Designing a minibinder against a PadR family regulator

The surface covered by this binder combined helices, the loops beside them and a stretch of strand, with exposed tyrosines and backbone groups lying among charged side chains. It belonged to a PadR family transcriptional regulator from Prauserella, and the binder was a helical miniprotein of 72 residues. Every structure and outcome here came from computation, with nothing measured in an assay.

Target sequence: MEISQLLKGVLDLAVLAVLSEEDGYGYDVLRRLRQAGLDEVGDASVYGTLRRLYKAGLLASYVVASEEGPHRKYYSVNEQGRARLAESAKTWQTFATTMNSLLGDAR

Starting binder: MVTEKELREDFKELPLSDAGEYIKDLIMDSGALTEEDRFKIRVAFEYYLERAKEKDPKLYEKLKKQKEKFEQ

Modelled complex:
């Protein structure tokens, strides 16, 4: 099983977690995910995830004007997104504990 | 050293309807465009134009104009 297959199941959670620390634009989110150790994540996957979360009502967006260049679209986690992150983090904790137990029993 | 094959596999993850906005955001977020950035953007245009040509003629023309503007 490739790490990229596992990532598909948790990319929404990872993006929400990154944005909960600080608002960010697409490239910034991608960079922060890779710095956290998710080196295999691709650009289109992250940008697509951001749009999906936004359409689901979990993110707000705003444009930061630049005097010298094009604007950047920043995303922030709204109240609904923070609730989803909290719920998903609890679900992840249970899942990870269960999987670790099962894998330890599979000796 | 990202390859065109690796890029195209990643580009499959995005719905075709999001292609124009994705490319716009990628260009905007990159700031000063390196040669690697330009390669990625060129492959993205090629990939999404190929997908749009038969499936969404209006999107195809929009992406074509967007590409022309980028390349000037």
């Amino acid at each position: 099983m490739e790490i990229s297959q596992l990532l598909k199941g948790v990319l929404d959670l990872a993006v929400l977690a990154v944005l909960s620390e600080e608002d960010g634009y697409g490239y910034d989110v991608l960079r922060r995910l890779r710095q956290a150790g998710l080196d295999e994540v691709g650009d289109a996957s992250v940008y697509g995830t951001l749009r999906r979360l936004y359409k689901a009502g979990l993110l707000a967006s705003y444009v930061v004007a630049s005097e010298e260049g094009p604007h950047r679209k920043y995303y922030s986690v709204n109240e609904q997104g923070r609730a989803r992150l909290a719920e998903s983090a609890k679900t992840w904790q249970t899942f990870a504990t269960t999987m670790n137990s099962l894998l330890g029993d599979a000796r | 050293m990202v390859t065109e094959k690796e890029l195209r596999e990643d580009f499959k993850e995005l719905p075709l309807s999001d292609a124009g906005e994705y490319i716009k955001d990628l260009i905007m977020d990159s700031g000063a465009l390196t040669e690697e950035d330009r390669f990625k953007i060129r492959v993205a245009f090629e990939y999404y134009l190929e997908r749009a040509k038969e499936k969404d003629p209006k999107l195809y023309e929009k992406l074509k104009k967007q590409k022309e503007k980028f390349e000037q």

At the start, the binder's first helix placed Asp10 against target residues Gly42 to Ser45 and paired Glu13 with target Lys8. Its second helix laid Tyr22 and Asp25 on target Tyr47 and brought Asp29 to target Tyr25, Gly26 and Tyr27. From the third helix, Lys40 formed a salt bridge with target Asp43. A script chose the mutations, and each variant was built from and compared with the best design so far, called the reference.

The first variant combined Y22M and S30T, and predicted binding was improved. In the binder's second helix, Tyr22 had rested on target Asp43, Ala44 and Tyr47, whereas methionine kept only Tyr47. Thr30 grazed target Tyr27 and Arg72, where serine had made no lasting contact. Binder Phe11 and Leu26 settled onto target Ala44 and Tyr47 respectively, while Lys40 stopped packing against Asp43. This repacking may explain the gain, though neither mutation could be credited alone. Both entered the reference.

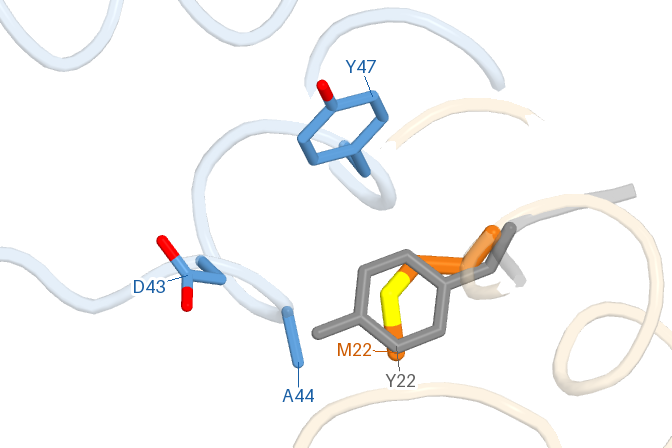
Y22M beside target Asp43, Ala44 and Tyr47, with the old side chain in gray, the new one in orange and target residues in blue. Dashes in these pictures mark polar contacts in a single prediction; the text goes by what most predictions agree on, which may be fewer bonds.

With D10T, predicted affinity was far lower. Binder Asp10 had hydrogen bonded to the backbone of target Asp43, Ala44 and Ser45, and to the Ser45 side chain. With threonine, the binder could not be placed reliably. A carboxylate suits the exposed backbone NH groups at the start of a helix, and a short, neutral side chain probably could not stand in for it.

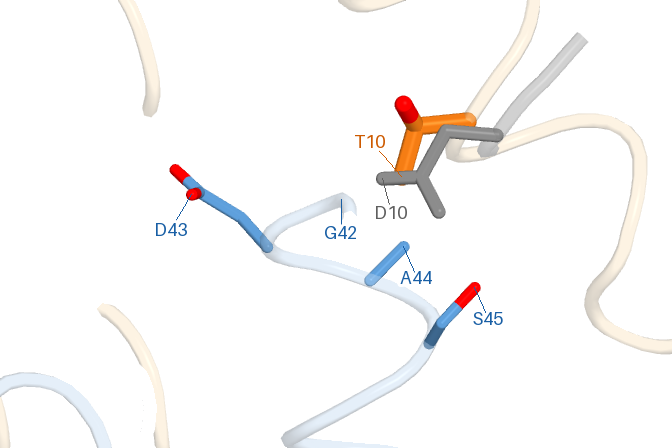
D10T beside target Gly42, Asp43, Ala44 and Ser45.

A variant carrying D25Q, L26F, M28Q and R51E came out ahead in the prediction. In the second helix, Phe26 reached target Tyr27 as well as the Tyr47 that leucine had touched, and Thr30 also settled against Tyr27. Gln25 stayed on Tyr47, although the salt bridges from binder positions 25 and 21 to target Lys73 disappeared. Binder position 28 remained marginal, and position 51 stayed off the interface. An aromatic ring meeting both tyrosines was a plausible source of the gain, but it was not isolated. All four mutations were carried forward.

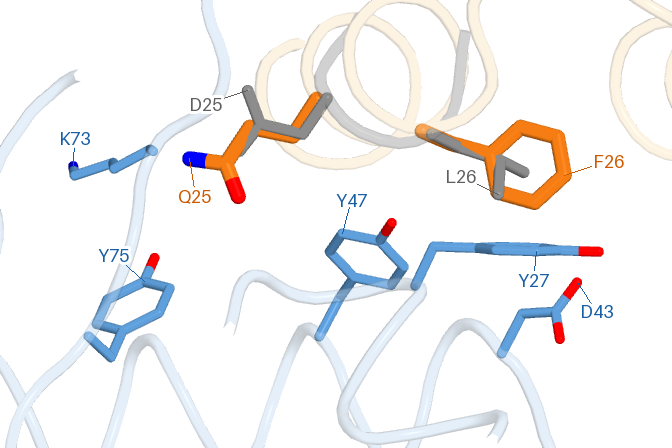
L26F and D25Q with target Tyr27, Asp43, Tyr47, Lys73 and Tyr75.

Pairing D18E with Y48I greatly reduced predicted binding. In the second helix, Glu18 kept the aspartate's salt bridge to target Arg51 and added one to Lys55. In the third, Ile48 lost the tyrosine's faint contact with target Ala44. These small changes did not explain so large a drop, and the reference stood.

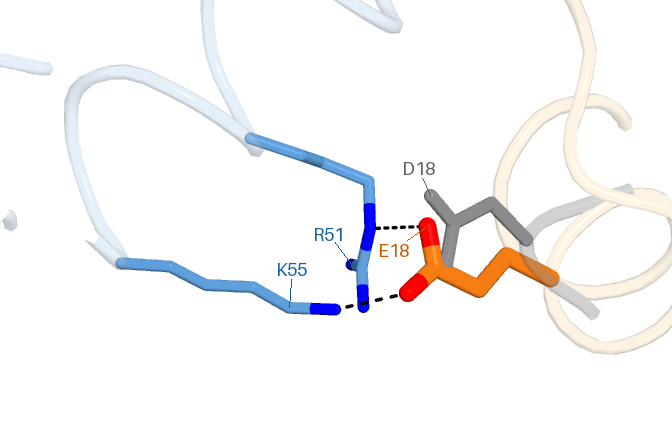
D18E near target Arg51 and Lys55.

The combination of D10Q, E13D, E21D and Q28M was predicted to bind much more weakly, and it gave no dependable model of the complex. Binder Glu21 and Gln28 had only skimmed the target. Suspicion therefore fell on the first helix, where position 10 lost its charge and position 13, the partner of target Lys8, was shortened.

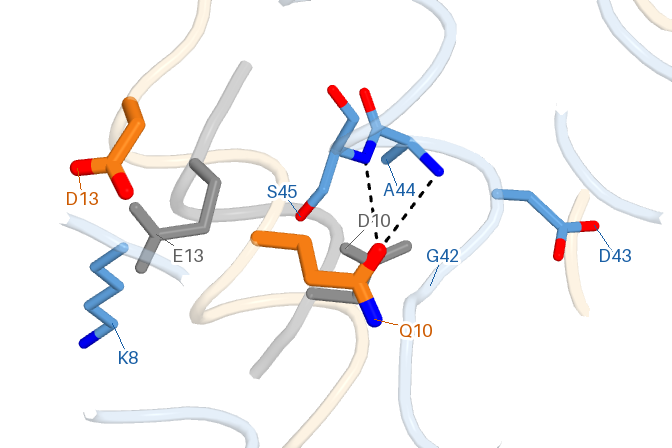
D10Q and E13D with target Lys8 and Gly42 to Ser45.

D10E and D29E together fell far behind in the prediction. Glu10 lost the hydrogen bond to the backbone of target Asp43. Binder Asp29 had bonded to the backbone of target Gly26 and Tyr27, to Tyr47 and, through its own backbone, to Arg72; Glu29 kept only the bonds to Gly26 and Tyr47. Binder Phe26 and Thr30 also came off Tyr27, though some new packing appeared elsewhere. Both charges were preserved, so the extra length of glutamate was the likely problem at one or both sites.

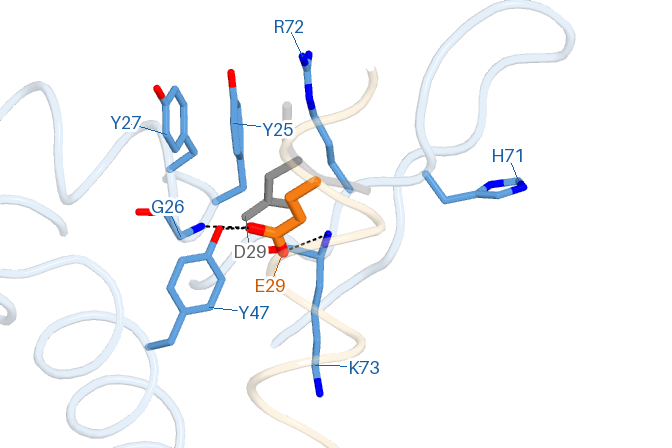
D29E among target Tyr25, Gly26, Tyr27, Tyr47 and Arg72.

For D29L with K40N, predicted affinity dropped steeply, and the binder's position became uncertain. Leucine is close to aspartate in shape but cannot make its side-chain hydrogen bonds, while asparagine lacks the charge that had paired binder Lys40 with target Asp43. Either loss could have contributed.

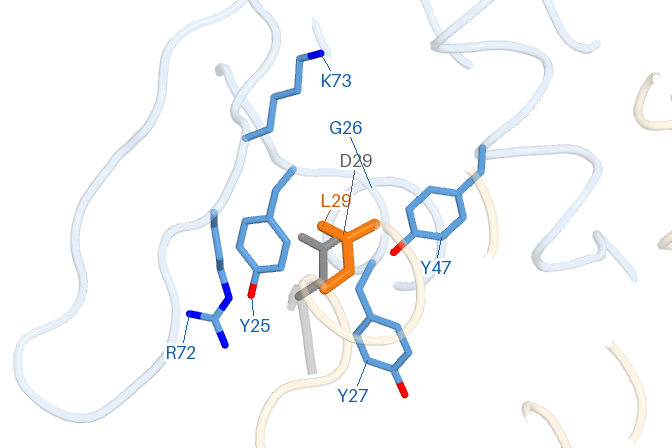
D29L, overlaid on the reference's pose, near target Tyr25, Gly26, Tyr27 and Tyr47.

The next variant joined D10Q to T30M, and predicted binding was sharply reduced. Gln10 still lay against target Gly42 and Ala44, but of the aspartate's hydrogen bonds only that to the Ala44 backbone survived. Met30 touched target Tyr27 as threonine had, although binder Asp29 stopped packing there. The thinner network at position 10 seemed the likelier cause.

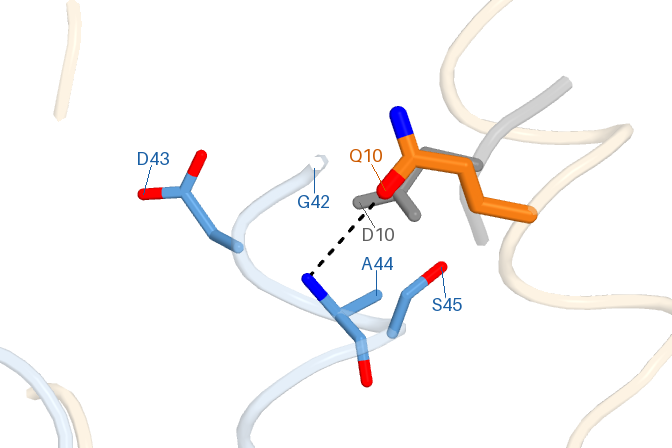
D10Q against target Gly42, Asp43, Ala44 and Ser45.

D18E on its own left predicted binding essentially unchanged. Glutamate packed against target Arg51 and formed a salt bridge with it just as aspartate had, perhaps because a flexible arginine can adjust to its partner's length in a way that backbone cannot. This suggested that the earlier drop with D18E and Y48I depended on Y48I, possibly through packing within the binder. The reference kept Asp18.

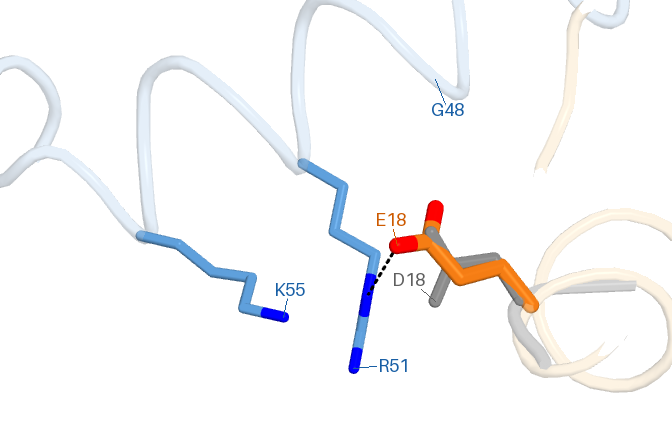
D18E with target Gly48, Arg51 and Lys55.

With L14I and Q28N, the binder was predicted to bind more weakly. Ile14, in the loop after the first helix, rested on target Ala44, and Asn28 on target Pro70, where the old residues had made only glancing contact. Binder Glu21 regained its salt bridge to target Lys73, and Gln25 hydrogen bonded to target Tyr75. The added contacts offered no explanation for the decline, and neither mutation was kept.

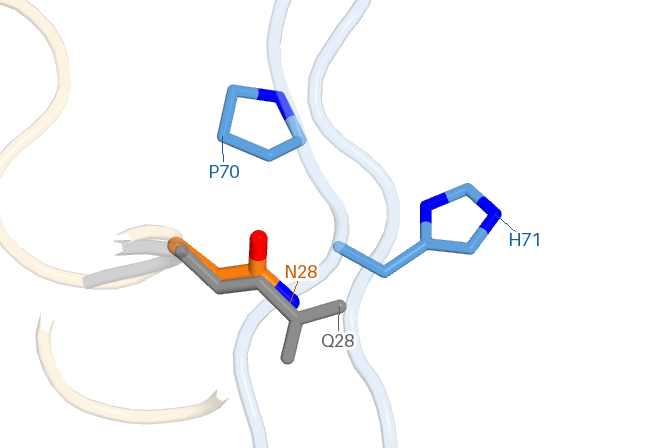
Q28N next to target Pro70 and His71.

M22F gave higher predicted affinity. Methionine had touched only target Tyr47, whereas phenylalanine covered Asp43, Ala44 and Tyr47, and the neighboring binder Phe26 now reached Asp43 too. As this was a single mutation, the gain belonged to it, probably because a broad, rigid ring covered this face of the target helix more fully than a flexible chain. Phe22 joined the reference.

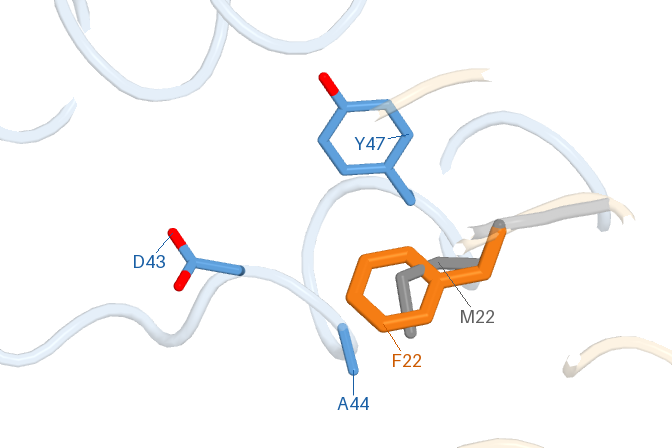
M22F against target Asp43, Ala44 and Tyr47.

A variant with D10F and T30S came out far behind in the prediction. Phe10 touched only target Gly42 and made none of the aspartate's hydrogen bonds, while Ser30 held the contact with target Tyr27. New hydrogen bonds, from binder Glu13 to target Ser45 and from binder Asp37 to Tyr27, apparently could not make up for the missing carboxylate.

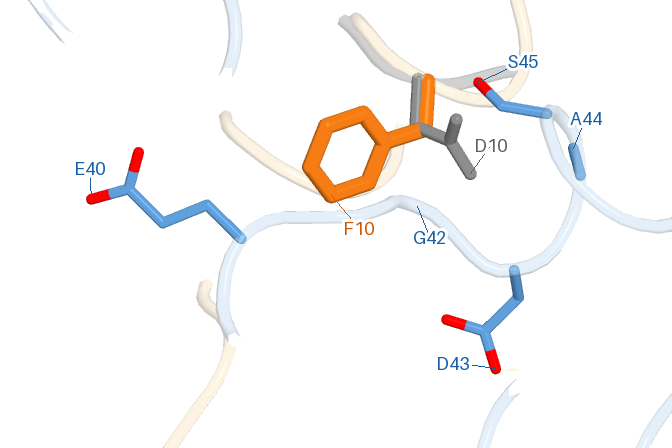
D10F near target Glu40 and Gly42 to Ser45.

When D10E, F22Y, Q28R and D29G were combined, predicted binding was much reduced, and no trustworthy arrangement of the complex emerged. Both of the binder's backbone-binding aspartates had changed, one lengthened and the other stripped of its side chain. That was a plausible cause, and it left the effects of Tyr22 and Arg28 unknown.

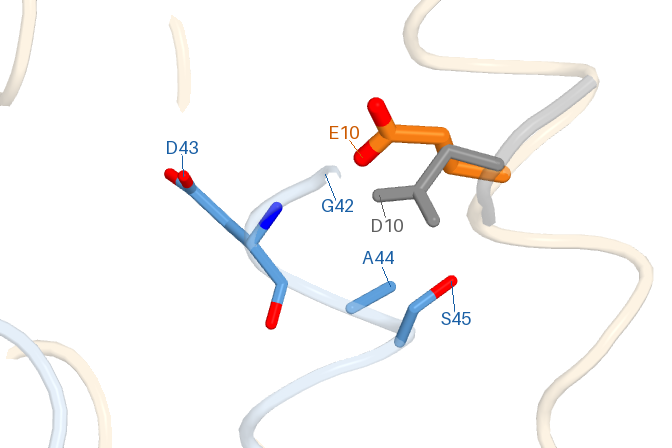
D10E beside target Gly42, Asp43, Ala44 and Ser45.

The set L14D, F22Y, D37G and K40R lowered predicted affinity by a wide margin. Tyr22 kept the ring's contacts and added a hydrogen bond to target Asp43. Arg40 kept the salt bridge to Asp43, though neither it nor binder Phe26 packed there any longer. Asp14 lay on target Ala44, and Gly37 lost a light touch on target Tyr27. The contacts did not clearly account for the loss. A charge in place of leucine, or a glycine in the third helix, may have unsettled the binder itself.

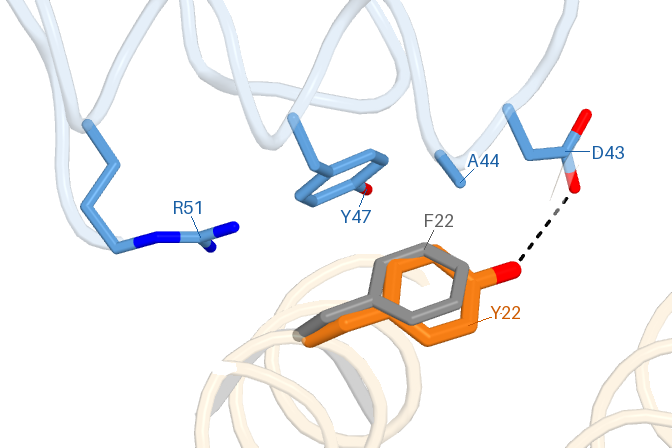
F22Y with target Asp43, Ala44, Tyr47 and Arg51.

Together, F11M, L14W, T30F and K40H were predicted to weaken binding greatly, and the binder had no reliable placement. In the reference, Phe11 and Leu14 had sat near target Ala44, Thr30 on Tyr27 and Lys40 against Asp43. Bulky rings at positions 14 and 30 may have crowded the interface, and histidine would probably weaken the salt bridge, but these effects could not be separated.

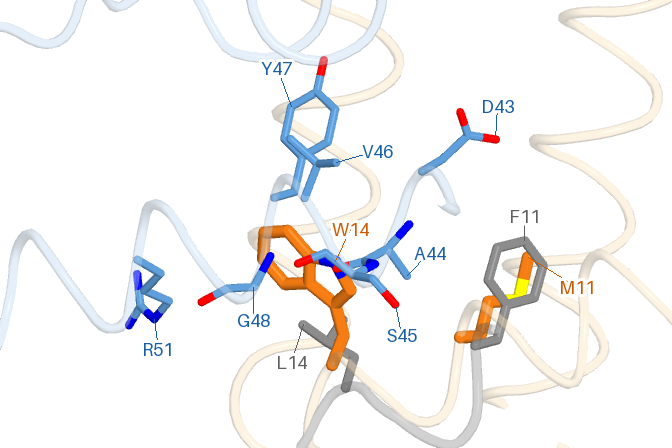
L14W and F11M, overlaid on the reference's pose, beside target Asp43 to Gly48 and Arg51.

D29V alone put the binder far behind in the prediction. Valine touched target Tyr27 but lost every hydrogen bond that Asp29 had made, and binder Phe26 came away from both Tyr27 and Tyr47. The aspartate thus appeared both to satisfy the target's backbone and to hold the second helix where its ring could pack.

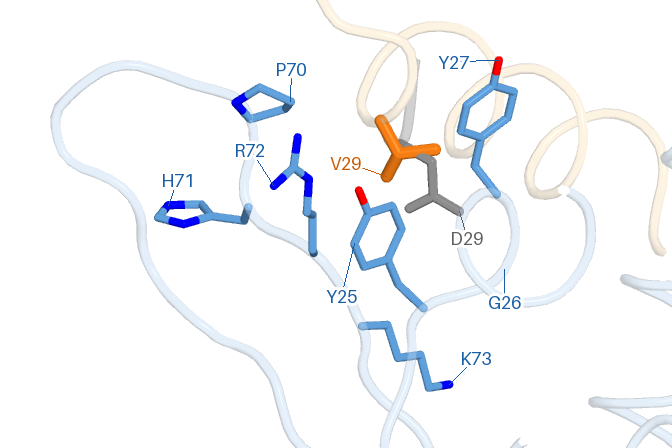
D29V with target Tyr25 to Tyr27 and Pro70 to Lys73.

The best design was the reference established by M22F. It differed from the start by Y22F, D25Q, L26F, M28Q, S30T and R51E, had a confidently modelled interface, and was predicted to bind much more tightly than the starting binder.

Final binder: MVTEKELREDFKELPLSDAGEFIKQFIQDTGALTEEDRFKIRVAFEYYLEEAKEKDPKLYEKLKKQKEKFEQ

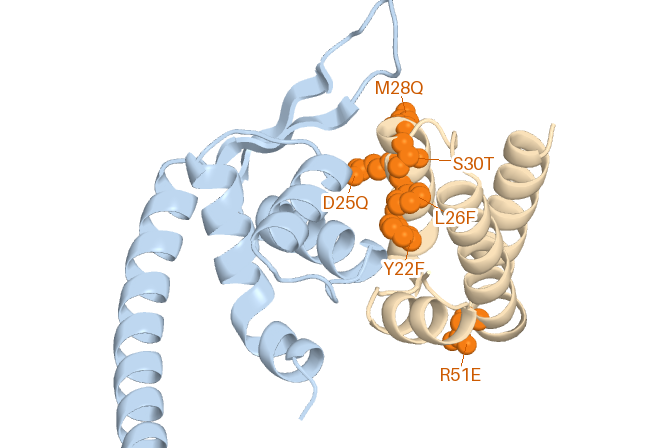
The final complex, with the target in pale blue, the binder in pale orange and the side chains changed from the start as orange spheres.

Above all, the predictions favored aspartate at binder positions 10 and 29, hydrogen bonded to the target backbone at Asp43 to Ser45 and at Gly26 and Tyr27 respectively. Every variant that replaced either fell far behind, even with glutamate. Between these anchors they favored aromatic packing around target Tyr47: phenylalanine at position 22, which beat methionine directly, and at 26, which arrived with other mutations. Binder Gln25 and Thr30 rounded out that patch, and Phe11 rested on target Ala44.

Around the edge, the favored design paired binder Glu13, Asp18 and Lys40 with target Lys8, Arg51 and Asp43, and position 18 accepted either acid. Salt bridges to target Lys73 appeared dispensable. The predictions argued against lengthening or neutralizing the anchoring aspartates and, less directly, against replacing binder Leu14 or Tyr48, even though both made only slight contact with the target.